Q: The target is phosphoglycerate mutase from Betaproteobacteria: MQIFLIRHPRPLIAAGVCYGRLDVAGEDPRGAAERLRPLLPAGIPVVSSPLQRAQRLAEALHPAPQIDARLAEIDFGEWEGRPWTEIDRSLLDAWAADLLDFTPPGGESVASLQARAVECAAALRGDAVALITHGGVMRALLGHWLQLPVDEWSALKFEFASVTLIELTAGRATLRYANR

The starting nanobody, numbered sequentially along its chain, is: EVQLVESGGGLVQPGGSLRLSCAASGRTFSNYNMAWFRQAPGQEREFVAGISPSGGLTLYADSVRGRFTNSRDNSKNTLYLQMNSLRAEDTAVYYCAAAYKSRSILDEGPRAFDYWGQGTLVTVSS

Backbone model:
């Protein structure tokens, strides 16, 4: 199966502000959709995060994308909408010491994000699918498929409005290209 | 909090080499994802090279792949960029940047980096 991972366009929010599940608007998706369309198989099924910055791009790429809440970005809970510089340093250090299981107050852990993203991916059918989603979701999925230690996920780079192609065959994952 | 200070910039002829250093102050350097960015006059700041907290994984922009080597020494709290086969288009201010590894597993790019050095100028000119 070919999985085309697509990151939403640049979000319309100030630099340095924490956001995940917060439903921030993105830049106009039309230019991104025109650039991405020739990189995708004609008529490819599209599954999208419900967050508007992803869904608007999915709707520009496909007349009836499927919406799956398991593709939404991490819920940062009480941190949502706050500058990262205002978040308690001791909580950020606690997260660094327990990357998968730390839970932001009122939010969700990275392990929970990965579990729901992998569950969504495991339900996919057919030869090819496009997923319109977020950087955290893409890192969790590629970390799972490529068997990367979570400490190394930060080296995965996904530009806004880019496509990354991974092939899943017979229990093996092959990264064909990134950031197109 | 971490403070970053770049050094090693200067004037070099095309085809030459420079080694940049970034000294970090802080007892938790190994908890940071580190990267080099650069900014030419009138351009947006662009990613050059990234390195994982352990140093086990590095990424390079296509424009520098095979010419630049990113490395880190966690015992010395120092990040390095060895730049070989320099070209005129490599002329820029080079910045060292750090992000907590926790935040950086979910986001990448200049918006994900909390700490920045002052920059060091590299000029490639005959």
């Amino acid at each position: 199966m070919q999985i085309f991972l697509i990151r939403h366009p640049r979000p319309l929010i100030a630099a340095g502000v924490c956001y995940g599940r917060l439903d921030v608007a993105g830049e106009d998706p039309r230019g991104a959709a025109e650039r991405l369309r020739p990189l995708l198989p004609a008529g490819i099924p599209v599954v999208s995060s419900p967050l508007q910055r992803a869904q608007r791009l999915a709707e520009a790429l496909h007349p009836a994308p499927q919406i799956d809440a398991r593709l939404a970005e991490i819920d940062f809970g009480e941190w949502e909408g706050r500058p990262w510089t205002e978040i308690d340093r001791s909580l950020l250090d606690a997260w660094a010491a327990d990357l998968l299981d730390f839970t932001p107050p009122g939010g969700e852990s990275v392990a929970s994000l990965q579990a729901r993203a992998v569950e969504c991916a495991a339900a996919l059918r057919g030869d090819a699918v496009a997923l319109i989603t977020h950087g955290g979701v893409m890192r969790a999925l590629l970390g799972h498929w490529l068997q990367l230690p979570v400490d190394e996920w930060s080296a995965l780079k996904f530009e806004f409005a880019s496509v990354t192609l991974i092939e899943l065959t017979a229990g093996r994952a092959t990264l064909r290209y990134a950031n197109r | 909090e971490v403070q970053l200070v770049e050094s090693g910039g200067g004037l070099v002829q095309p085809g030459g080499s420079l080694r940049l250093s970034c000294a970090a102050s802080g007892r938790t350097f190994s908890n940071y994802n580190m990267a080099w960015f650069r900014q030419a006059p009138g351009q947006e700041r662009e990613f050059v090279a990234g390195i994982s907290p352990s140093g086990g994984l590095t990424l390079y922009a296509d424009s520098v792949r095979g010419r630049f080597t990113n490395s880190r020494d966690n015992s010395k709290n120092t990040l390095y960029l060895q730049m070989n086969s320099l070209r005129a288009e490599d002329t820029a201010v080079y910045y060292c940047a750090a992000a907590y590894k926790s935040r950086s597993i979910l986001d990448e790019g200049p918006r994900a980096f909390d700490y920045w050095g002052q920059g060091t100028l590299v000029t490639v000119s005959s």

A: All structures and binding effects discussed here are predicted by computation rather than measured.

Q: What does p.Ser54Ala/p.Ser102Val do in the first round?

A: It scores below the starting design. Binder Ser54, in CDR2, hydrogen-bonds to target Glu152, while Ser102, in CDR3, rests against target Trp95 and Ala96. Both hydroxyls disappear, but the variant cannot be placed reliably, so its contacts are unknown.

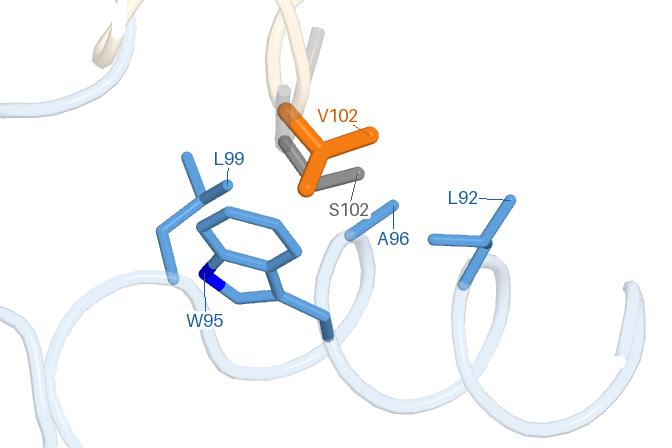
Binder p.Ser102Val near target Trp95 and Ala96, with the old side chain gray, the new one orange and target residues blue. Dashes in these pictures mark polar contacts in a single prediction; the text follows the consensus of the predictions, so the two can differ.

Q: And p.Ser102Val alone?

A: It also scores below the start, again without a dependable pose. Valine looks reasonable beside the target's nonpolar Trp95 and Ala96, so the contacts leave this unexplained.

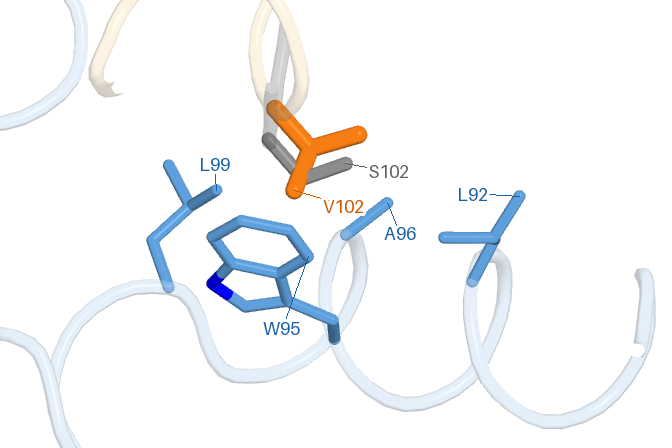
Binder p.Ser102Val among target Leu92, Trp95, Ala96 and Leu99.

Q: What about p.Leu106Met?

A: It scores about level, so the start remains the incumbent. In CDR3, Leu106 nestles against target Ile74, Phe76, Trp95 and Val110, its backbone hydrogen-bonding to Arg139. Methionine may be a comparable hydrophobic filler, though its placement is uncertain.

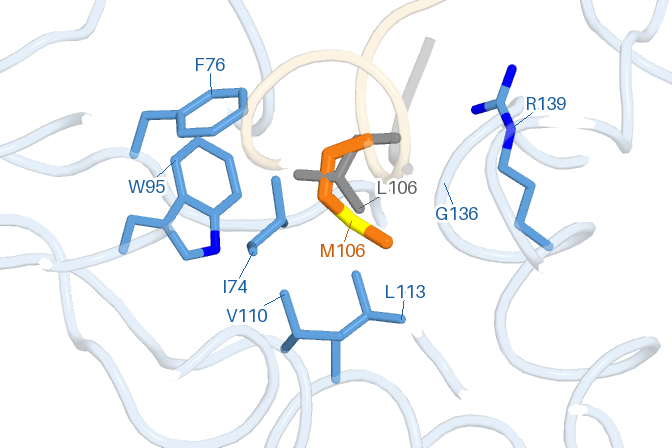
Binder p.Leu106Met near target Ile74, Phe76, Trp95 and Val110.

Q: How does p.Arg111Tyr fare?

A: Predicted affinity is essentially unchanged, and the incumbent stays. This CDR3 position still touches target Ala15, shedding both a like-charge encounter with Arg10 and a hydrogen bond to the Ile13 backbone. Binder Asn33 and Phe47 also lose contacts, so relief and loss may cancel.

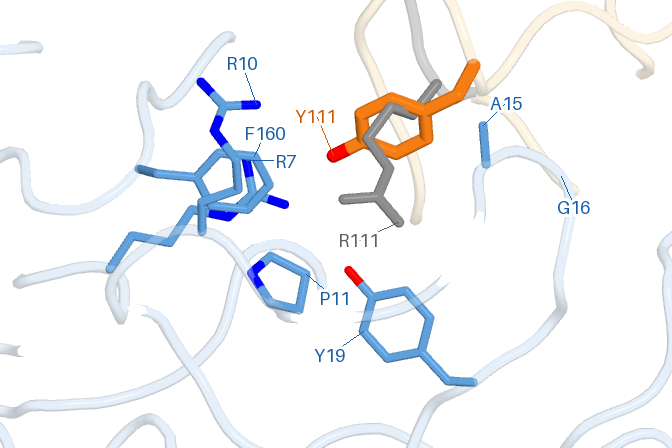
Binder p.Arg111Tyr near target Arg10 and Ala15.

Q: What comes of p.Asn31Tyr/p.Ser102Val/p.Leu106Asp?

A: It is expected to enhance affinity and becomes the incumbent. The binder shifts, and position 106 trades hydrophobic packing for salt bridges with target Arg7 and Arg139, contact with Lys157 and Phe158, and a hydrogen bond to the latter's backbone. A carboxylate suits these positive surroundings. In CDR1, Tyr31 covers target Asp93, Ala96 and Ala97, where asparagine had no steady partner. Binder Val102 keeps serine's neighbours. No single substitution can take the credit.

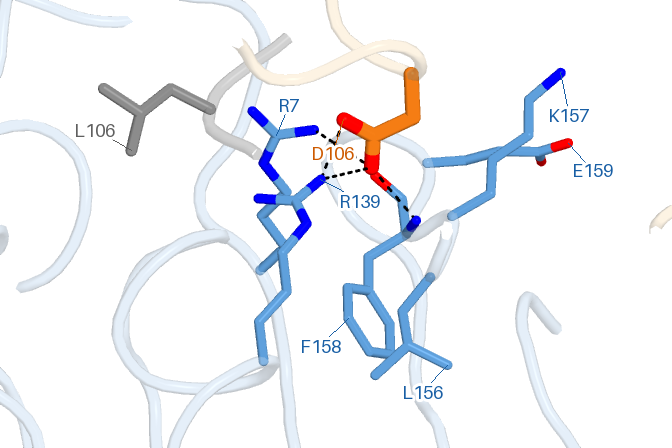
Binder p.Leu106Asp near target Arg7, Arg139 and Phe158, with the old binder overlaid on the new pose.

Q: And p.Tyr100Phe/p.Asp106Glu/p.Tyr115Trp?

A: That scores far below the incumbent. Beforehand, binder Tyr100 touches target Leu92, and binder Tyr115 hydrogen-bonds to target Arg89. Lengthening Asp106 might disturb its salt bridges, but with no trustworthy pose, the cause stays open.

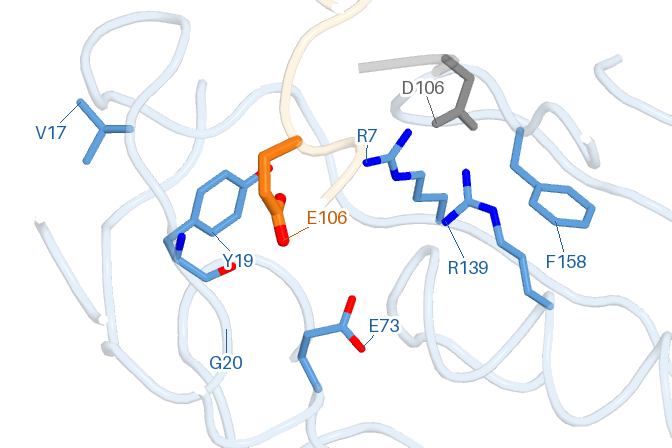
Binder p.Asp106Glu near target Arg7 and Arg139, overlaid on the earlier pose.

Q: What does p.Tyr31Phe do?

A: The two score about alike, and tyrosine stays. Either ring lies against target Asp93, Ala96 and Ala97, suggesting that the hydroxyl adds little.

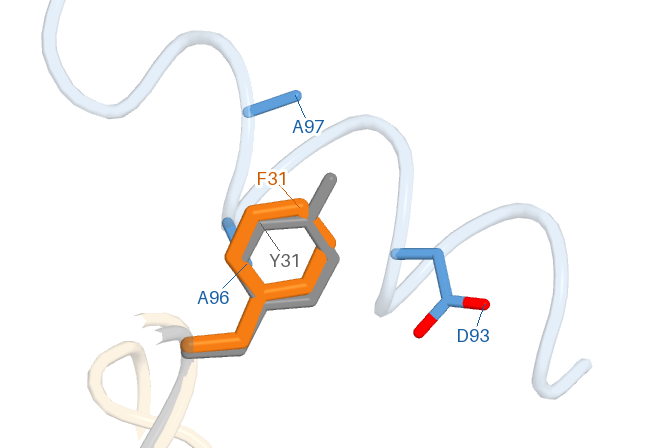
Binder p.Tyr31Phe beside target Asp93, Ala96 and Ala97.

Q: How about p.Lys101Thr/p.Arg103Val/p.Ile105His?

A: Expected affinity hardly moves, so the incumbent stands. Binder Thr101 hydrogen-bonds to target Ser154 but lacks lysine's salt bridge to Asp151 and contacts with Ala96 and Leu99. Binder Val103 still meets target Trp84, while His105 leaves target Ala155 and grazes Arg7 and Arg139. New hydrogen bonds to target Asp93 and Trp84 may offset the losses, which include binder Asp106's bridge to Arg139.

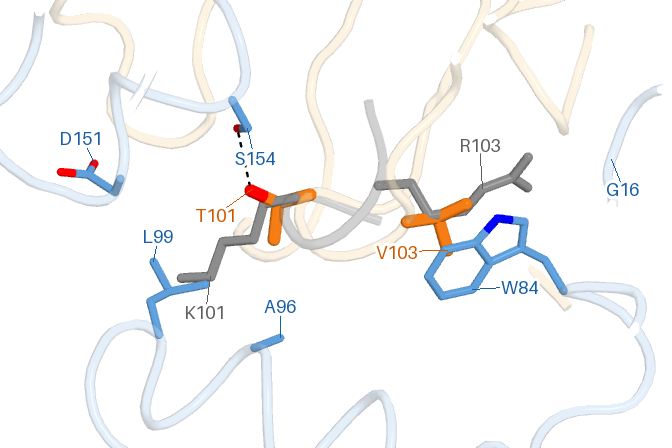
Binder p.Lys101Thr/p.Arg103Val near target Trp84, Asp151 and Ser154.

Q: And p.Leu57Ile?

A: It scores above the incumbent and is carried forward. Both side chains at this CDR2 position contact target Glu152, Ala155 and Leu156, while binder Ile105 and Tyr115 lose contacts. Isoleucine's branching may fit better, but the contacts do not explain the gain.

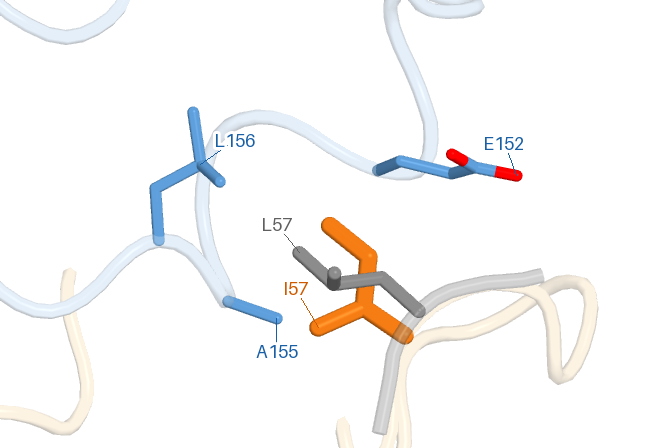
Binder p.Leu57Ile beside target Glu152, Ala155 and Leu156.

Q: What happens with p.Arg103Lys/p.Ile105Thr?

A: The pair is expected to reduce affinity and is dropped. Binder position 103 keeps target Trp84, and 105 remains marginal. The cost may be indirect: binder Asp106 loses target Lys157 and its bond to Phe158, and binder Ile57 loses target Leu156.

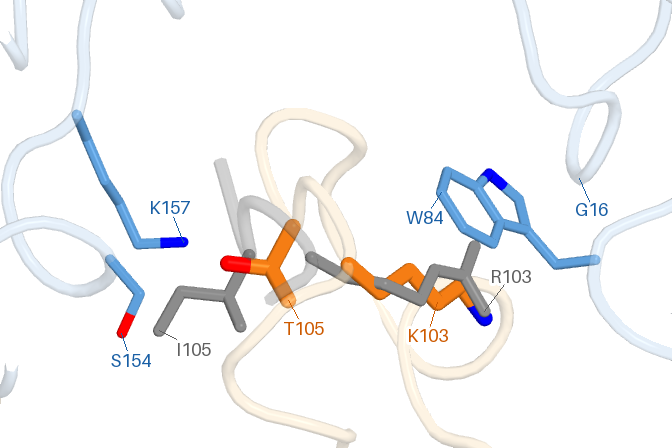
Binder p.Arg103Lys/p.Ile105Thr near target Trp84, Ser154 and Lys157.

Q: And p.Ser52Gln/p.Ser54Asp/p.Asp106Tyr?

A: This round scores far below the incumbent, with no reliable pose. Both binder serines meet target Glu152, which an aspartate could repel, and tyrosine cannot replace Asp106's salt bridges. Either could contribute.

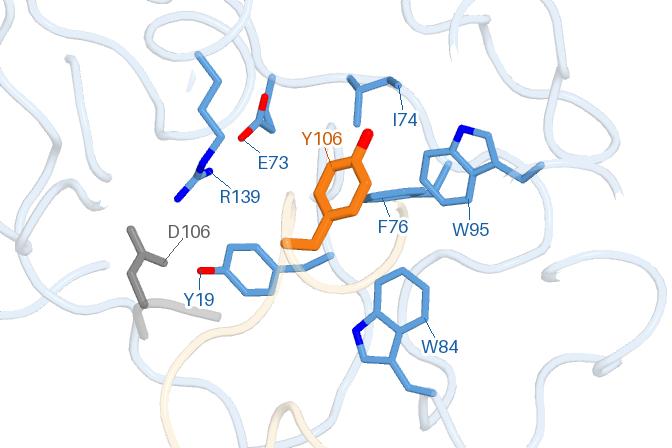
Binder p.Asp106Tyr near target Phe76, Trp84 and Arg139, overlaid on the earlier pose.

Q: What about p.Asn33Asp/p.Ser104Gly/p.Asp106Glu?

A: Reduced affinity is expected. The pose moves, with binder position 33 still bonded to target Ser154, but Gly104 lacks serine's hydrogen bond to target Arg139. Binder Glu106 merely brushes target Arg7 and forms neither salt bridge, suggesting that reach matters as well as charge.

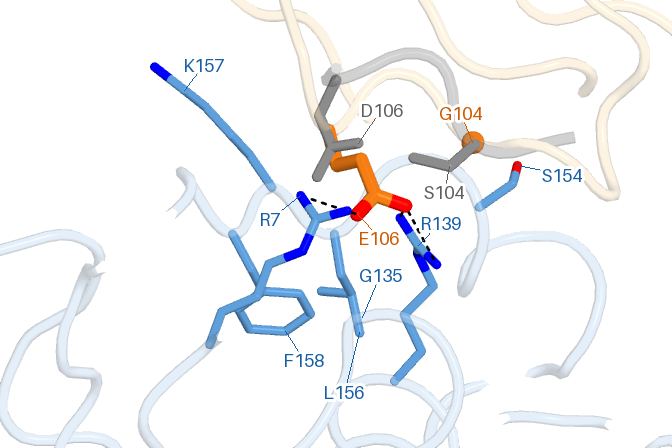
Binder p.Ser104Gly/p.Asp106Glu near target Arg7, Arg139 and Ser154.

Q: How does p.Arg27Asn fare?

A: It scores above the incumbent and replaces it. This CDR1 residue exchanges a salt bridge with target Asp93 for a hydrogen bond. A shorter polar side chain may be easier to accommodate, though the contacts alone do not show why.

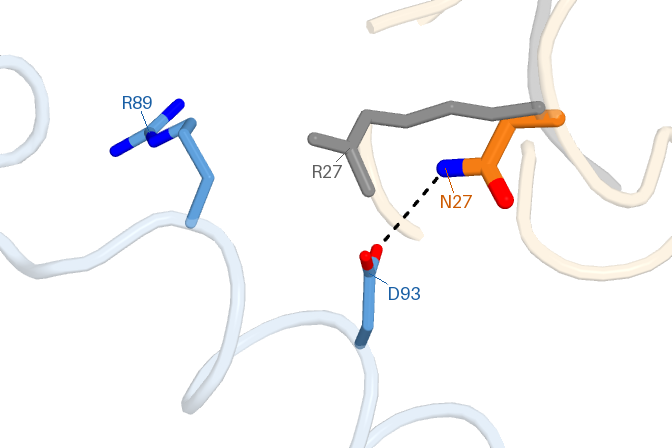
Binder p.Arg27Asn near target Arg89 and Asp93.

Q: What comes of p.Ser54Ala/p.Ser104Gly?

A: Together they are expected to enhance affinity, and both are kept. Binder Ala54 retains a backbone hydrogen bond with target Glu152 and replaces the hydroxyl's bond with packing. Gly104, like serine in the preceding incumbent, only skims target Arg139 and Ser154. Target Asp93 now bonds to binder Glu1 instead of Asn27, and binder Lys101 gains packing against target Asp151. Each substitution appears earlier in a lower-scoring combination, so context probably matters.

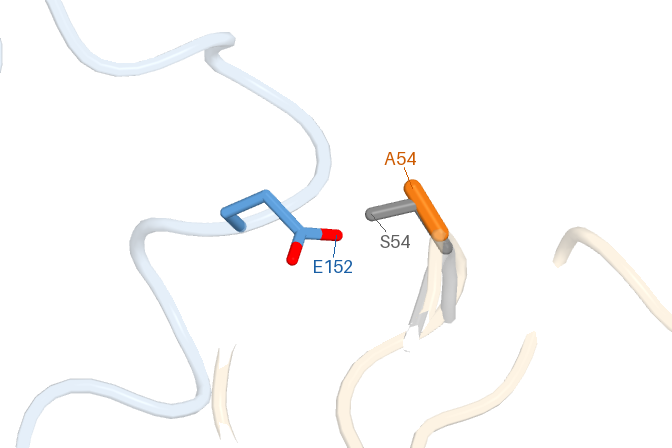
Binder p.Ser54Ala beside target Glu152.

Q: And p.Val102Tyr/p.Ile105Tyr/p.Asp106Tyr?

A: It scores far below the incumbent. In a shifted pose, binder Tyr102 adds target Leu92 and Leu99, and the previously marginal position 105 reaches target Arg139, Trp153 and Ser154. Binder Tyr106 lies against target Glu73, Phe76 and Trp84. The extra packing apparently cannot repay the lost salt bridges.

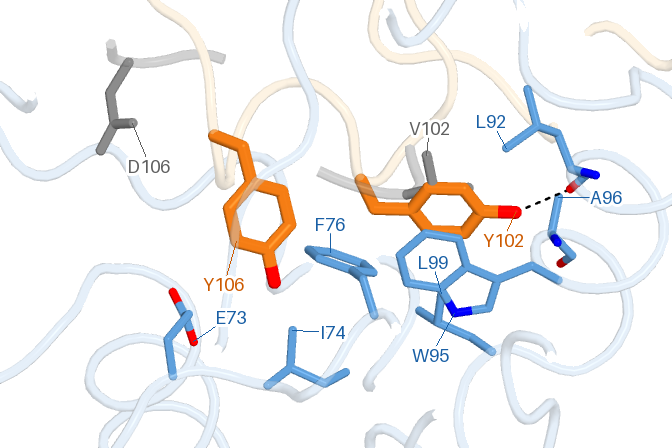
Binder p.Val102Tyr/p.Asp106Tyr near target Phe76 and Trp95, with the old binder overlaid on the new pose.

Q: What does p.Ile105Leu/p.Asp106Asn/p.Tyr115Phe do?

A: It is expected to reduce affinity sharply. Binder positions 105 and 115 have little contact before or after. Asn106 is aspartate's size but neutral, and only grazes target Arg139. Lost charge pairing is a plausible cause, though it is not isolated.

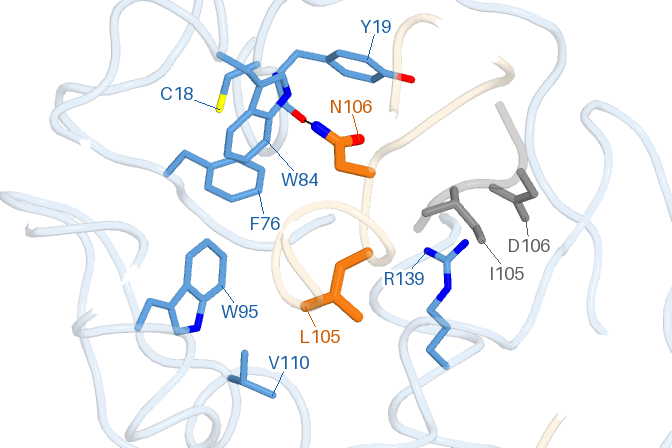
Binder p.Ile105Leu/p.Asp106Asn near target Trp95 and Arg139, with the old binder overlaid on the new pose.

Q: How about p.Tyr31Trp/p.Leu59Lys/p.Tyr115Ser?

A: This scores far below the incumbent. Binder Trp31 keeps tyrosine's partners, position 59 still skims target Ala155, and 115 loses its faint touch on target Arg89. The pose shifts, costing packing against target Asp151 and a hydrogen bond to Asp93, but the responsible substitution is unclear.

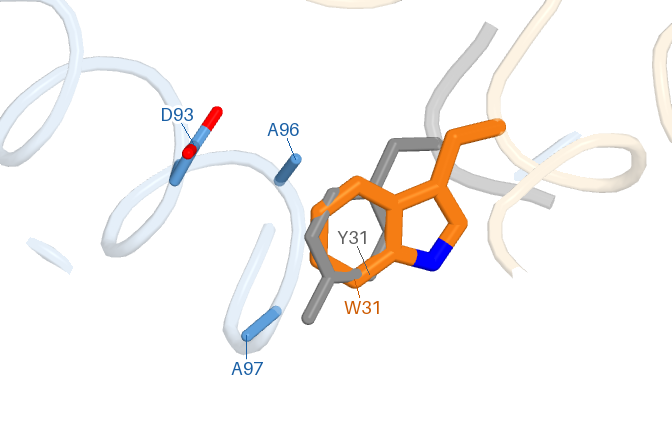
Binder p.Tyr31Trp beside target Asp93, Ala96 and Ala97.

Q: Which design is best overall?

A: The incumbent carrying p.Arg27Asn/p.Asn31Tyr/p.Ser54Ala/p.Leu57Ile/p.Ser102Val/p.Ser104Gly/p.Leu106Asp scores far above the start, with a confidently predicted interface. Its sequence is: EVQLVESGGGLVQPGGSLRLSCAASGNTFSYYNMAWFRQAPGQEREFVAGISPAGGITLYADSVRGRFTNSRDNSKNTLYLQMNSLRAEDTAVYYCAAAYKVRGIDDEGPRAFDYWGQGTLVTVSS

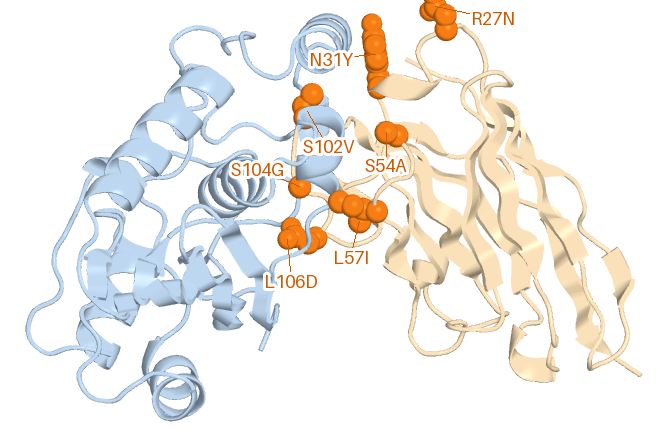
The whole final complex, with the target pale blue, the binder pale orange and side chains differing from the start as orange spheres.

Q: What does this target want from a binder?

A: The predictions favor a short acidic side chain at binder 106, facing target Arg7 and Arg139. Further salt bridges join binder Asp107, Asp114 and Lys101 to target Arg7, Arg89 and Asp151, respectively, though the lysine appears replaceable in combination.

They also favor tyrosine or phenylalanine at binder 31 and a compact residue at 102, against the target helix around Ala96, with asparagine at binder 27. In CDR2, isoleucine at 57 and small residues at 52 and 54 suit the surface around target Glu152.

The main thing to avoid is replacing binder Asp106: every combination that lengthens or neutralizes it scores lower, although none tests it alone. Adding acid beside target Glu152 or crowding CDR3 with aromatic rings also looks unfavorable, with the same caveat.